# A Greasy Helix With Charged Neighbours: Fitting an Antibody Fv to a NifU C-Terminal Domain

This site poses a mixed chemical problem. Its helices and loops offer oily side chains that want to be covered, but acids and bases sit among them and need partners of their own. A good binder must serve both.

The target is a NifU C-terminal domain-containing protein from an iron-sulfur cluster assembly system. The binder is an antibody Fv, a heavy (H:) and a light (L:) variable domain.

Target sequence: MLERIERALDQIRPAIRMDGGEVEVVSFDPETGLVTVRMQGACGGCPLSTLTLKMGIERALRSQVPEVKAVQAEF

Starting binder: VH: EVKLEESGGGLVQPGGSMKLSCVASGFTSGIYLVNWVRQSPEKGLEWVAEIDFSQLNGVTYYAESVKGRFTISSDKSKRSVYLQMNNLRAEDTGIYFCSLVLYDFDYWGQGTLVTVSS VL: QAVVTQESALTTSPGETVTLTCRSSTGAITTSDYVNWVQEKPDHLFTGLIGGTSNRIPGVPARFSGSLIGDKAALTITGAQTDDEAIYFCALITVDQWVFGGGTKLTVL

Structure prediction before any mutation:
Amino acid sequence: MLERIERALDQIRPAIRMDGGEVEVVSFDPETGLVTVRMQGACGGCPLSTLTLKMGIERALRSQVPEVKAVQAEF
Amino acid sequence: EVKLEESGGGLVQPGGSMKLSCVASGFTSGIYLVNWVRQSPEKGLEWVAEIDFSQLNGVTYYAESVKGRFTISSDKSKRSVYLQMNNLRAEDTGIYFCSLVLYDFDYWGQGTLVTVSS
Amino acid sequence: QAVVTQESALTTSPGETVTLTCRSSTGAITTSDYVNWVQEKPDHLFTGLIGGTSNRIPGVPARFSGSLIGDKAALTITGAQTDDEAIYFCALITVDQWVFGGGTKLTVL
Repeated sequence: MLERIERALDQIRPAIRMDGGEVEVVSFDPETGLVTVRMQGACGGCPLSTLTLKMGIERALRSQVPEVKAVQAEF
Repeated sequence: EVKLEESGGGLVQPGGSMKLSCVASGFTSGIYLVNWVRQSPEKGLEWVAEIDFSQLNGVTYYAESVKGRFTISSDKSKRSVYLQMNNLRAEDTGIYFCSLVLYDFDYWGQGTLVTVSS
Repeated sequence: QAVVTQESALTTSPGETVTLTCRSSTGAITTSDYVNWVQEKPDHLFTGLIGGTSNRIPGVPARFSGSLIGDKAALTITGAQTDDEAIYFCALITVDQWVFGGGTKLTVL
């Protein structure tokens, strides 16, 4: 499961890196479908992380890994 | 310093075609979205299409009312996003805006009027 | 199929605090949702105010704030001014589409 999530994230990692950030998968809860990621870089907790989390990461994961229902960030 | 400018609107007959352009400049980001949104007296603001540049090669989405008739595309070298509209109907009449979502910020152009009338 | 509902009209006075709300037909709006607020002035001049529920766009006056209140998204104007008279839209993404509310006409008398 985590390998599939990592592969899906590779589709958006170039864009995240262009903004000076990085993302890593921390965990996946198969009961809830919740993925926890850690965001690193210049704006880990700023407004960019909301757009990145919701429109970049969560949308990409849900389209490629149907078991994913939501994504949250850990800092 | 973010700037958005739409162009390409005008009068067109039902069944006709038209291509809108949006030039978006003044920013650098790997994660951003460009939307087309139209305004009409009958329906208010209605989202039309989106291109999501956060994924490789851009991912496109369409409102059900335009799917199969409209195509959103881009030319990054010209910082441009396009909306190709085919098989136009009277209900497509409205002011078309491009909007840019960047860093949770929503920027809008001035709009271009599309009138579909015989 | 989501419908986003806003008050059709609100009236306030200069100096007052007014709150506009945005409700989704599909359930509560939560921190996992993405909500934008946009102001329309004549002639069809749209200005983004709030993105990502609470993030004020650069150049927007500090009297504008975005939040979640109960099951709804909210735009609060603290100390309304006469030039805040405008139509205010909220927009929310549902699955793979954006849905706009019908807009709230704010009158400042």

Numbering runs sequentially along each chain shown. Residues without a prefix belong to the target. Structures and outcomes alike are computed, not measured: each call on binding reflects how a structure prediction model scored the interface. Each mutant is compared with the parent, the best design so far, and replaces it only if predicted to bind better.

At the start, H:Glu50 and H:Asp52 form salt bridges with Arg59, while H:Ile31 and H:Leu33 cover oily surface around Leu51.

## H:Ser54→Trp + H:Gln55→Val + H:Val101→Asn + L:Tyr34→Trp

Classify the effect of these four swaps on binding to the target: increased, decreased or unchanged?

Result: Decreased, by prediction. In CDR-H2, H:Trp54 gains packing on Thr52, Met55 and Gly56, while H:Val55 keeps Ile12 but loses Ala60. In CDR-H3, H:Asn101 loses most of the valine's contact with Leu51. L:Trp34, in CDR-L1, still covers Thr50 and Leu51. A polar asparagine probably suits oily Leu51 poorly, but the four effects can't be separated.

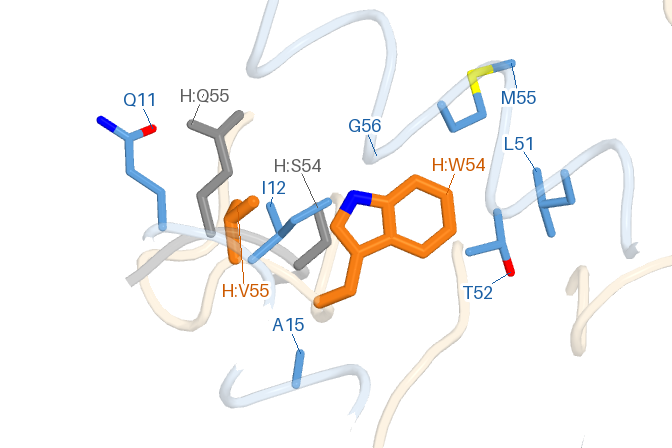
H:Ser54→Trp and H:Gln55→Val near target Gln11, Ile12, Ala15, Leu51, Thr52, Met55 and Gly56, with old side chains gray, new ones orange and the target blue. Each close-up shows one of several predicted models, with close polar atoms joined by dashes; the description keeps to bonds found in a majority of the models.

## H:Ser29→Ala + H:Ile31→Met + H:Leu56→Asn + L:Tyr34→Phe

Are these four swaps likely to hurt the interaction with the target?

Result: Yes, they are predicted to hurt it. In the parent, H:Ser29 hydrogen-bonds to Asp19, H:Ile31 fills a patch of Ala15, Ile16, Leu51 and Thr52, and H:Leu56 packs on Gln11 and Pro14. The model can't place this mutant reliably, so its new contacts are unreadable. Alanine can't replace serine's side-chain hydrogen bond, which may be part of the loss.

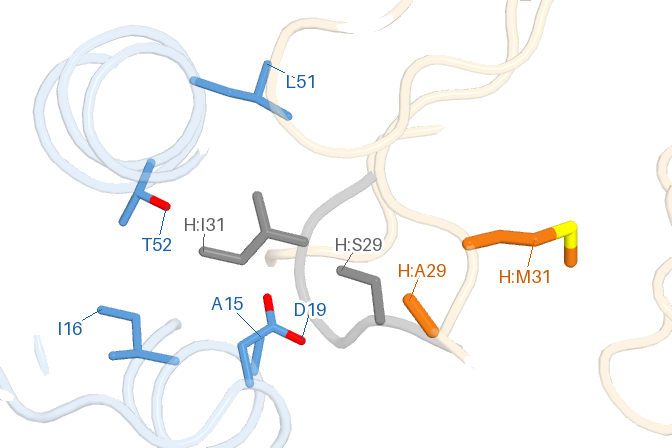
H:Ile31→Met and H:Ser29→Ala, laid onto the earlier design's pose, near target Ala15, Ile16, Asp19, Leu51 and Thr52.

## H:Leu33→Met

H:Leu33→Met: good idea or bad idea for binding?

Result: Good idea; predicted affinity rises. This CDR-H1 residue trades packing on Leu51 and Met55 for packing on Thr52. Nearby, H:Tyr61 gains a hydrogen bond to Arg59, though H:Leu56 loses its backbone pairing with Gln11. Methionine is oily like leucine but more flexible, which may help it settle here. H:Met33 is carried forward.

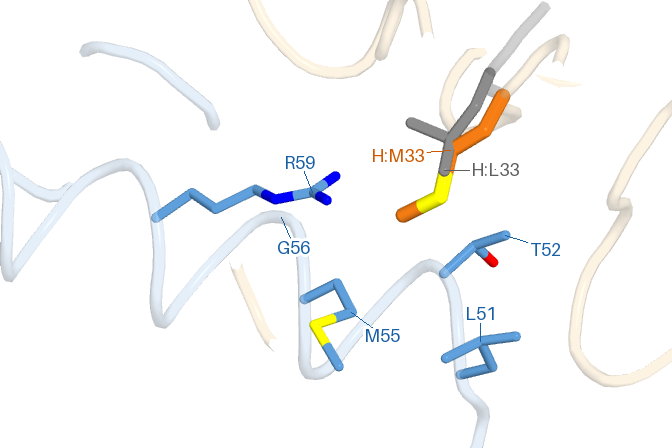
H:Leu33→Met near target Leu51, Thr52, Met55, Gly56 and Arg59.

## L:Val95→Ala

What happens to binding if we go with L:Val95→Ala?

Result: It gets weaker, by prediction. In CDR-L3, L:Val95 packs on Met55 and Glu58, and its backbone hydrogen-bonds to Arg59. Alanine keeps the backbone bond but loses the packing. The likely reason is size: alanine is too small to cover what valine covers.

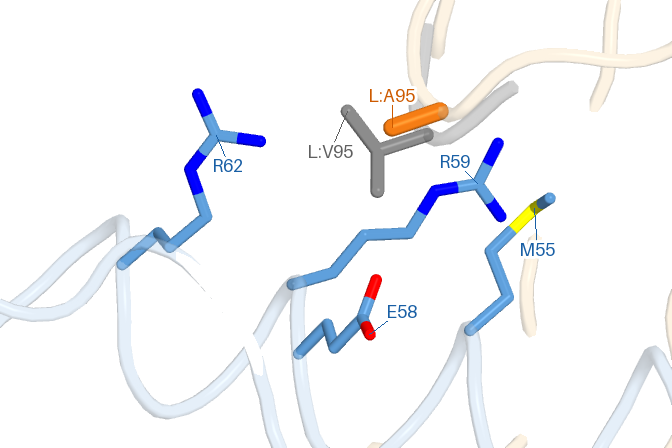
L:Val95→Ala near target Met55, Glu58, Arg59 and Arg62.

## H:Asp104→Tyr + L:Ser32→Glu + L:Tyr34→Gln + L:Val95→Gly

Is this four-swap mutant a gain or a loss for binding?

Result: Seemingly a loss, by prediction. L:Glu32 gains a salt bridge with Lys54 but sits near like-charged Glu58. L:Gln34 gives up the tyrosine's hydrogen bonds to the Ser49 and Thr50 backbone and nearly all its packing. H:Tyr104 packs on Leu51 but loses the aspartate's bond to that residue's backbone, and L:Gly95 touches nothing steadily. One new salt bridge probably can't repay so much lost contact, though no single swap can be blamed.

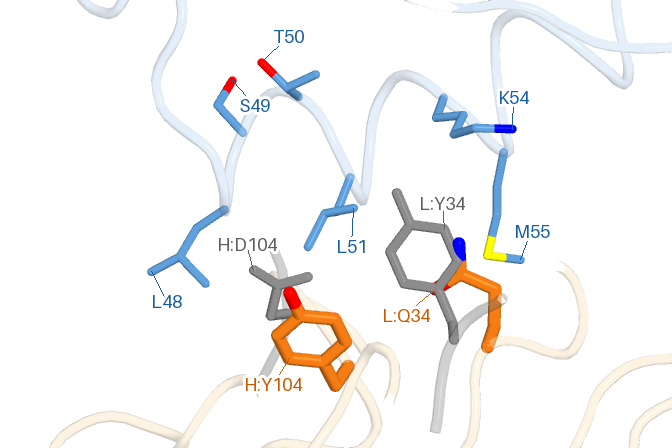
L:Tyr34→Gln and H:Asp104→Tyr near target Leu48, Ser49, Thr50, Leu51, Lys54 and Met55.

## H:Ser29→Arg + L:Val95→Ile

Classify the effect of this pair on binding: increased, decreased or unchanged?

Result: Increased, by prediction. L:Ile95 keeps valine's contacts and adds packing on Arg59 and Arg62. In CDR-H1, H:Arg29 loses serine's hydrogen bond to Asp19 and only grazes Met18 and Asp19. Isoleucine's extra bulk is a plausible source of the gain, since shrinking this residue to alanine was predicted to hurt, but the pair isn't separated. Both swaps are carried forward.

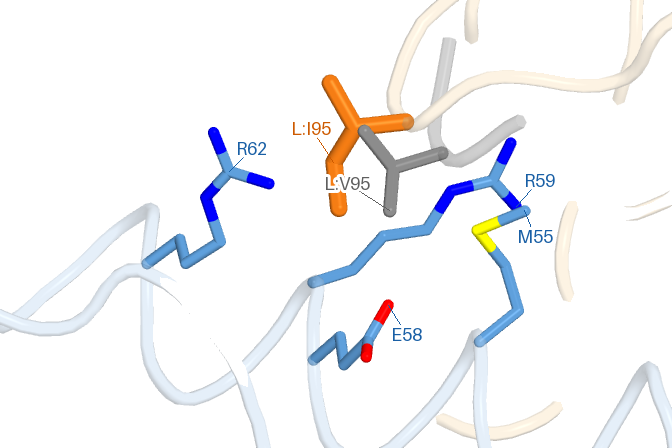
L:Val95→Ile near target Met55, Glu58, Arg59 and Arg62.

## H:Ile31→Val + H:Tyr32→Asp + H:Leu102→Ala + L:Asp96→Asn

Would these four swaps hurt the interaction with the target?

Result: Yes, and the predicted harm is large. H:Ile31 is the main contact among them, packing on Ala15, Ile16, Thr52 and Leu53, with a backbone hydrogen bond to Thr52. The other three only brush the target. The mutant has no dependable modelled pose, so the contacts can't say what fails. Valine's smaller side chain may cover the patch less fully.

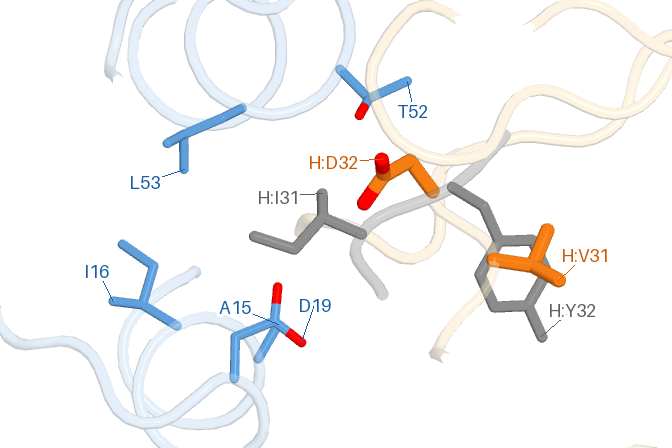
H:Ile31→Val and H:Tyr32→Asp, laid onto the earlier design's pose, near target Ala15, Ile16, Asp19, Thr52 and Leu53.

## H:Gln55→Leu

H:Gln55→Leu: good idea or bad idea for binding?

Result: Bad idea; predicted binding drops sharply. That is surprising, because the CDR-H2 leucine gains packing on Ile12, Ile16, Leu53, Gly56 and Ile57, where glutamine packs only on Gln11. Nearby, H:Ile31 loses Ile16 and H:Ser54 loses Ile12. The contacts don't explain so large a fall.

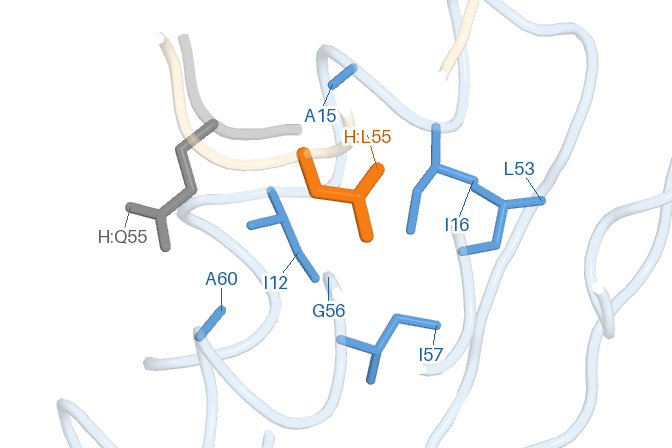
H:Gln55→Leu near target Ile12, Ala15, Ile16, Leu53, Gly56, Ile57 and Ala60.

## H:Ile31→Leu + H:Gln55→Leu + H:Leu56→Arg + L:Trp98→Ile

What happens to binding if these four swaps go in together?

Result: It improves, by prediction. H:Leu31 now reaches Ile12 and Asp19 as well as Ala15 and Leu53. H:Leu55 covers Gln11, Ile12, Gly56, Arg59 and Ala60. H:Arg56 hydrogen-bonds to the Asp10 backbone and pairs backbone to backbone with Gln11. L:98, in CDR-L3, has no steady contact before or after. H:Gln55→Leu failed alone, so its new neighbours may matter, though which one is unresolved. All four swaps are carried forward.

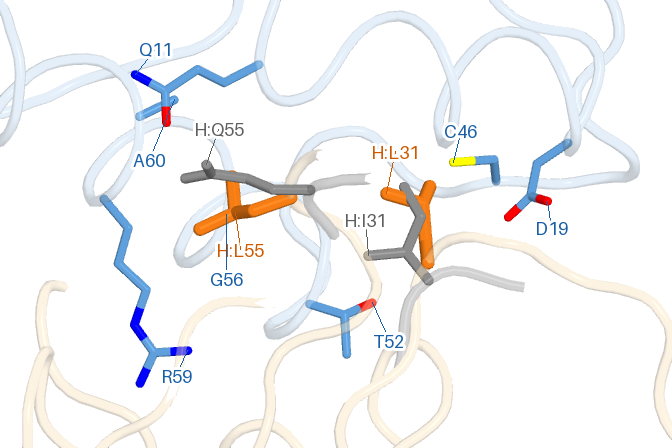
H:Ile31→Leu and H:Gln55→Leu near target Gln11, Asp19, Cys46, Thr52, Gly56, Arg59 and Ala60.

## H:Tyr103→Lys

Is the H:Tyr103→Lys mutant a gain or a loss for binding?

Result: Seemingly a loss, and a large one by prediction. In CDR-H3, H:Tyr103 hydrogen-bonds to Asp19 and packs on Cys46 and Thr50. Lysine keeps Thr50 and the backbone bonds to Thr52, but loses Asp19 and Cys46. Its charge could in principle attract Asp19, yet no such contact forms. Losing the broad aromatic ring probably costs more.

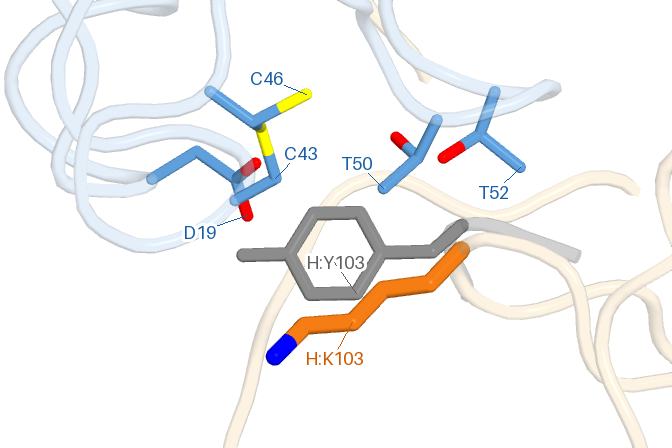
H:Tyr103→Lys near target Asp19, Cys43, Cys46, Thr50 and Thr52.

## H:Arg56→Ile + H:Tyr103→Lys

Classify the effect of this pair on binding: increased, decreased or unchanged?

Result: Decreased, again by a large predicted margin. H:Lys103 repeats its losses at Asp19 and Cys46. H:Ile56 still packs on Gln11 but gives up the hydrogen bonds to Asp10 and Gln11; an oily side chain can't replace arginine's polar one. Since the lysine swap alone was already predicted to be very harmful, isoleucine's share stays unknown.

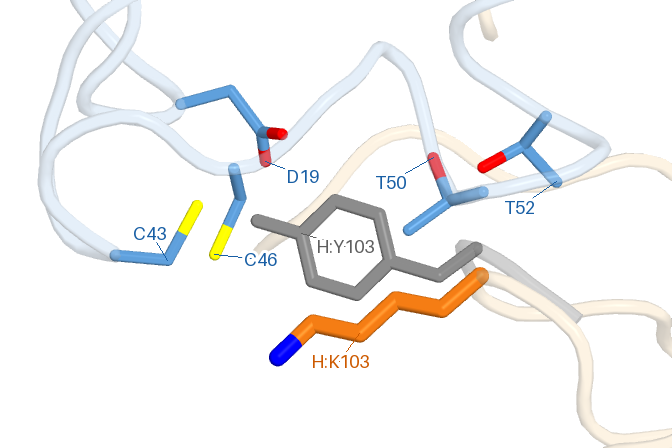
H:Tyr103→Lys, from the mutant that also carries H:Arg56→Ile, near target Asp19, Cys43, Cys46, Thr50 and Thr52.

## H:Val101→Ser

Is H:Val101→Ser likely to hurt the interaction with the target?

Result: Yes, it is predicted to hurt it badly. H:Val101, in CDR-H3, packs on Thr52, while serine only grazes it. In CDR-H2, H:Leu55 also loses Gln11 and Arg59, and H:Arg56 loses its bond to Asp10. Serine is smaller and more polar, so it probably fills this spot less well.

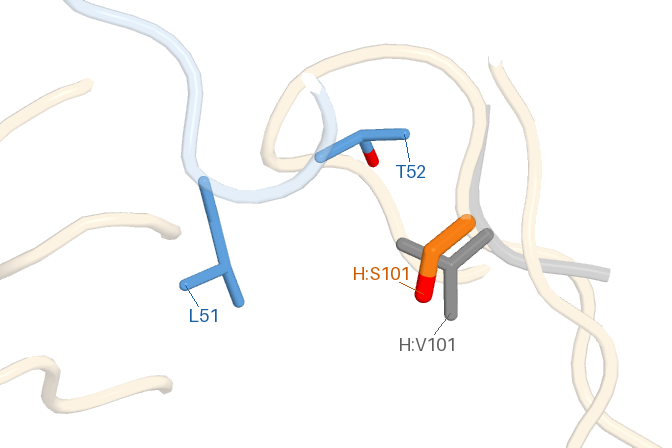
H:Val101→Ser near target Leu51 and Thr52.

## H:Tyr32→Trp + L:Thr94→Ile

H:Tyr32→Trp with L:Thr94→Ile: good idea or bad idea for binding?

Result: Bad idea; predicted binding falls a long way. Neither residue does much in the parent: H:Tyr32 grazes Thr52, and L:Thr94 grazes Met55 and Arg59. In the mutant the whole modelled pose shifts, and H:Leu31 loses Ile12 and its backbone bond to Asp19. Tryptophan's bulk may disturb CDR-H1, but the contacts don't settle which swap is responsible.

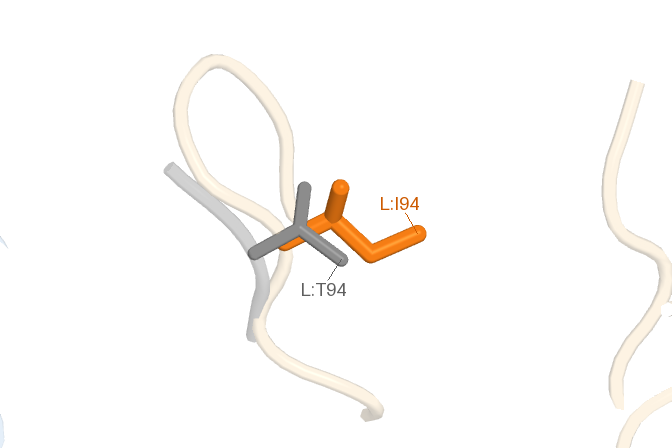
L:Thr94→Ile, with the old binder laid onto the new pose and no target residue close enough to be drawn.

## H:Thr28→Leu + H:Asp52→Leu

What happens to binding if we go with this pair?

Result: It gets weaker, by prediction. H:Asp52, in CDR-H2, forms a salt bridge with Arg59; leucine packs on Gly56 instead. H:Leu28, in CDR-H1, makes no steady contact, and its neighbours H:Arg29, H:Gly30 and H:Leu31 all lose contacts with Asp19. An uncharged leucine can't answer Arg59's positive charge, a likely part of the loss.

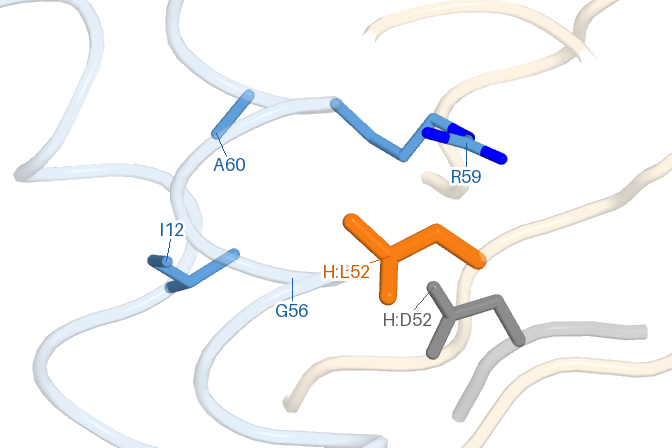
H:Asp52→Leu near target Ile12, Gly56, Arg59 and Ala60.

## H:Leu55→Pro + L:Asn36→Phe

Is this two-swap mutant a gain or a loss for binding?

Result: Seemingly a loss, and a large one by prediction. H:Pro55 keeps Ile12 and gains Ala15, but loses Gln11, Gly56, Arg59 and Ala60. H:Leu31 also loses Ile12 and Asp19. L:Phe36, in CDR-L1, drops asparagine's faint touch on Leu51. Proline is smaller and more rigid than leucine, which may explain the lost cover, though the pair isn't separated.

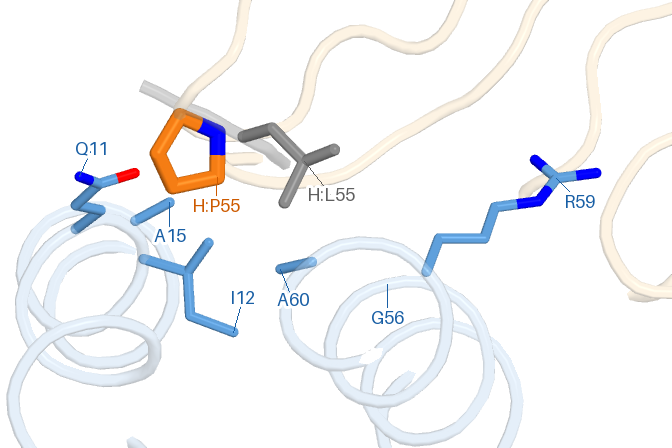
H:Leu55→Pro near target Gln11, Ile12, Ala15, Gly56, Arg59 and Ala60.

## The design that comes out ahead

The best design is the parent from the four-swap mutant with H:Leu31, H:Leu55, H:Arg56 and L:Ile98, which also carries H:Arg29, H:Met33 and L:Ile95. It is predicted to bind far better than the start.

Final binder: VH: EVKLEESGGGLVQPGGSMKLSCVASGFTRGLYMVNWVRQSPEKGLEWVAEIDFSLRNGVTYYAESVKGRFTISSDKSKRSVYLQMNNLRAEDTGIYFCSLVLYDFDYWGQGTLVTVSS VL: QAVVTQESALTTSPGETVTLTCRSSTGAITTSDYVNWVQEKPDHLFTGLIGGTSNRIPGVPARFSGSLIGDKAALTITGAQTDDEAIYFCALITIDQIVFGGGTKLTVL

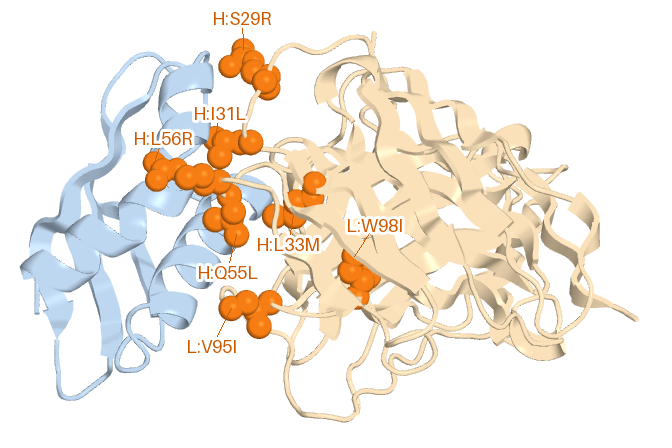
The whole final complex, with the target pale blue, the binder pale orange and side chains that differ from the start shown as orange spheres.

## What this target wants from a binder

The clearest lessons come from single swaps. The predictions favor a tyrosine at H:103, reaching Asp19, Cys46 and Thr50; lysine is a poor substitute. They favor valine over serine at H:101, against Thr52, and methionine over leucine at H:33. At L:95 they favor a branched oily side chain against Met55 and Glu58: alanine loses, and isoleucine appears in a winning pair.

Other lessons are more tentative. Arg59 seems to want acids, so keep H:Asp52 and H:Glu50, though the latter was never varied. H:31 seems to want leucine, and H:56 arginine, but both arrived in a group. Leucine at H:55 depends on context, losing alone and winning in company. L:Tyr34 is best left alone, since every mutant that changed it lost, always alongside other swaps.

What to avoid is trimming oily contacts, removing the acid that faces Arg59, or judging a swap by its contact gains alone.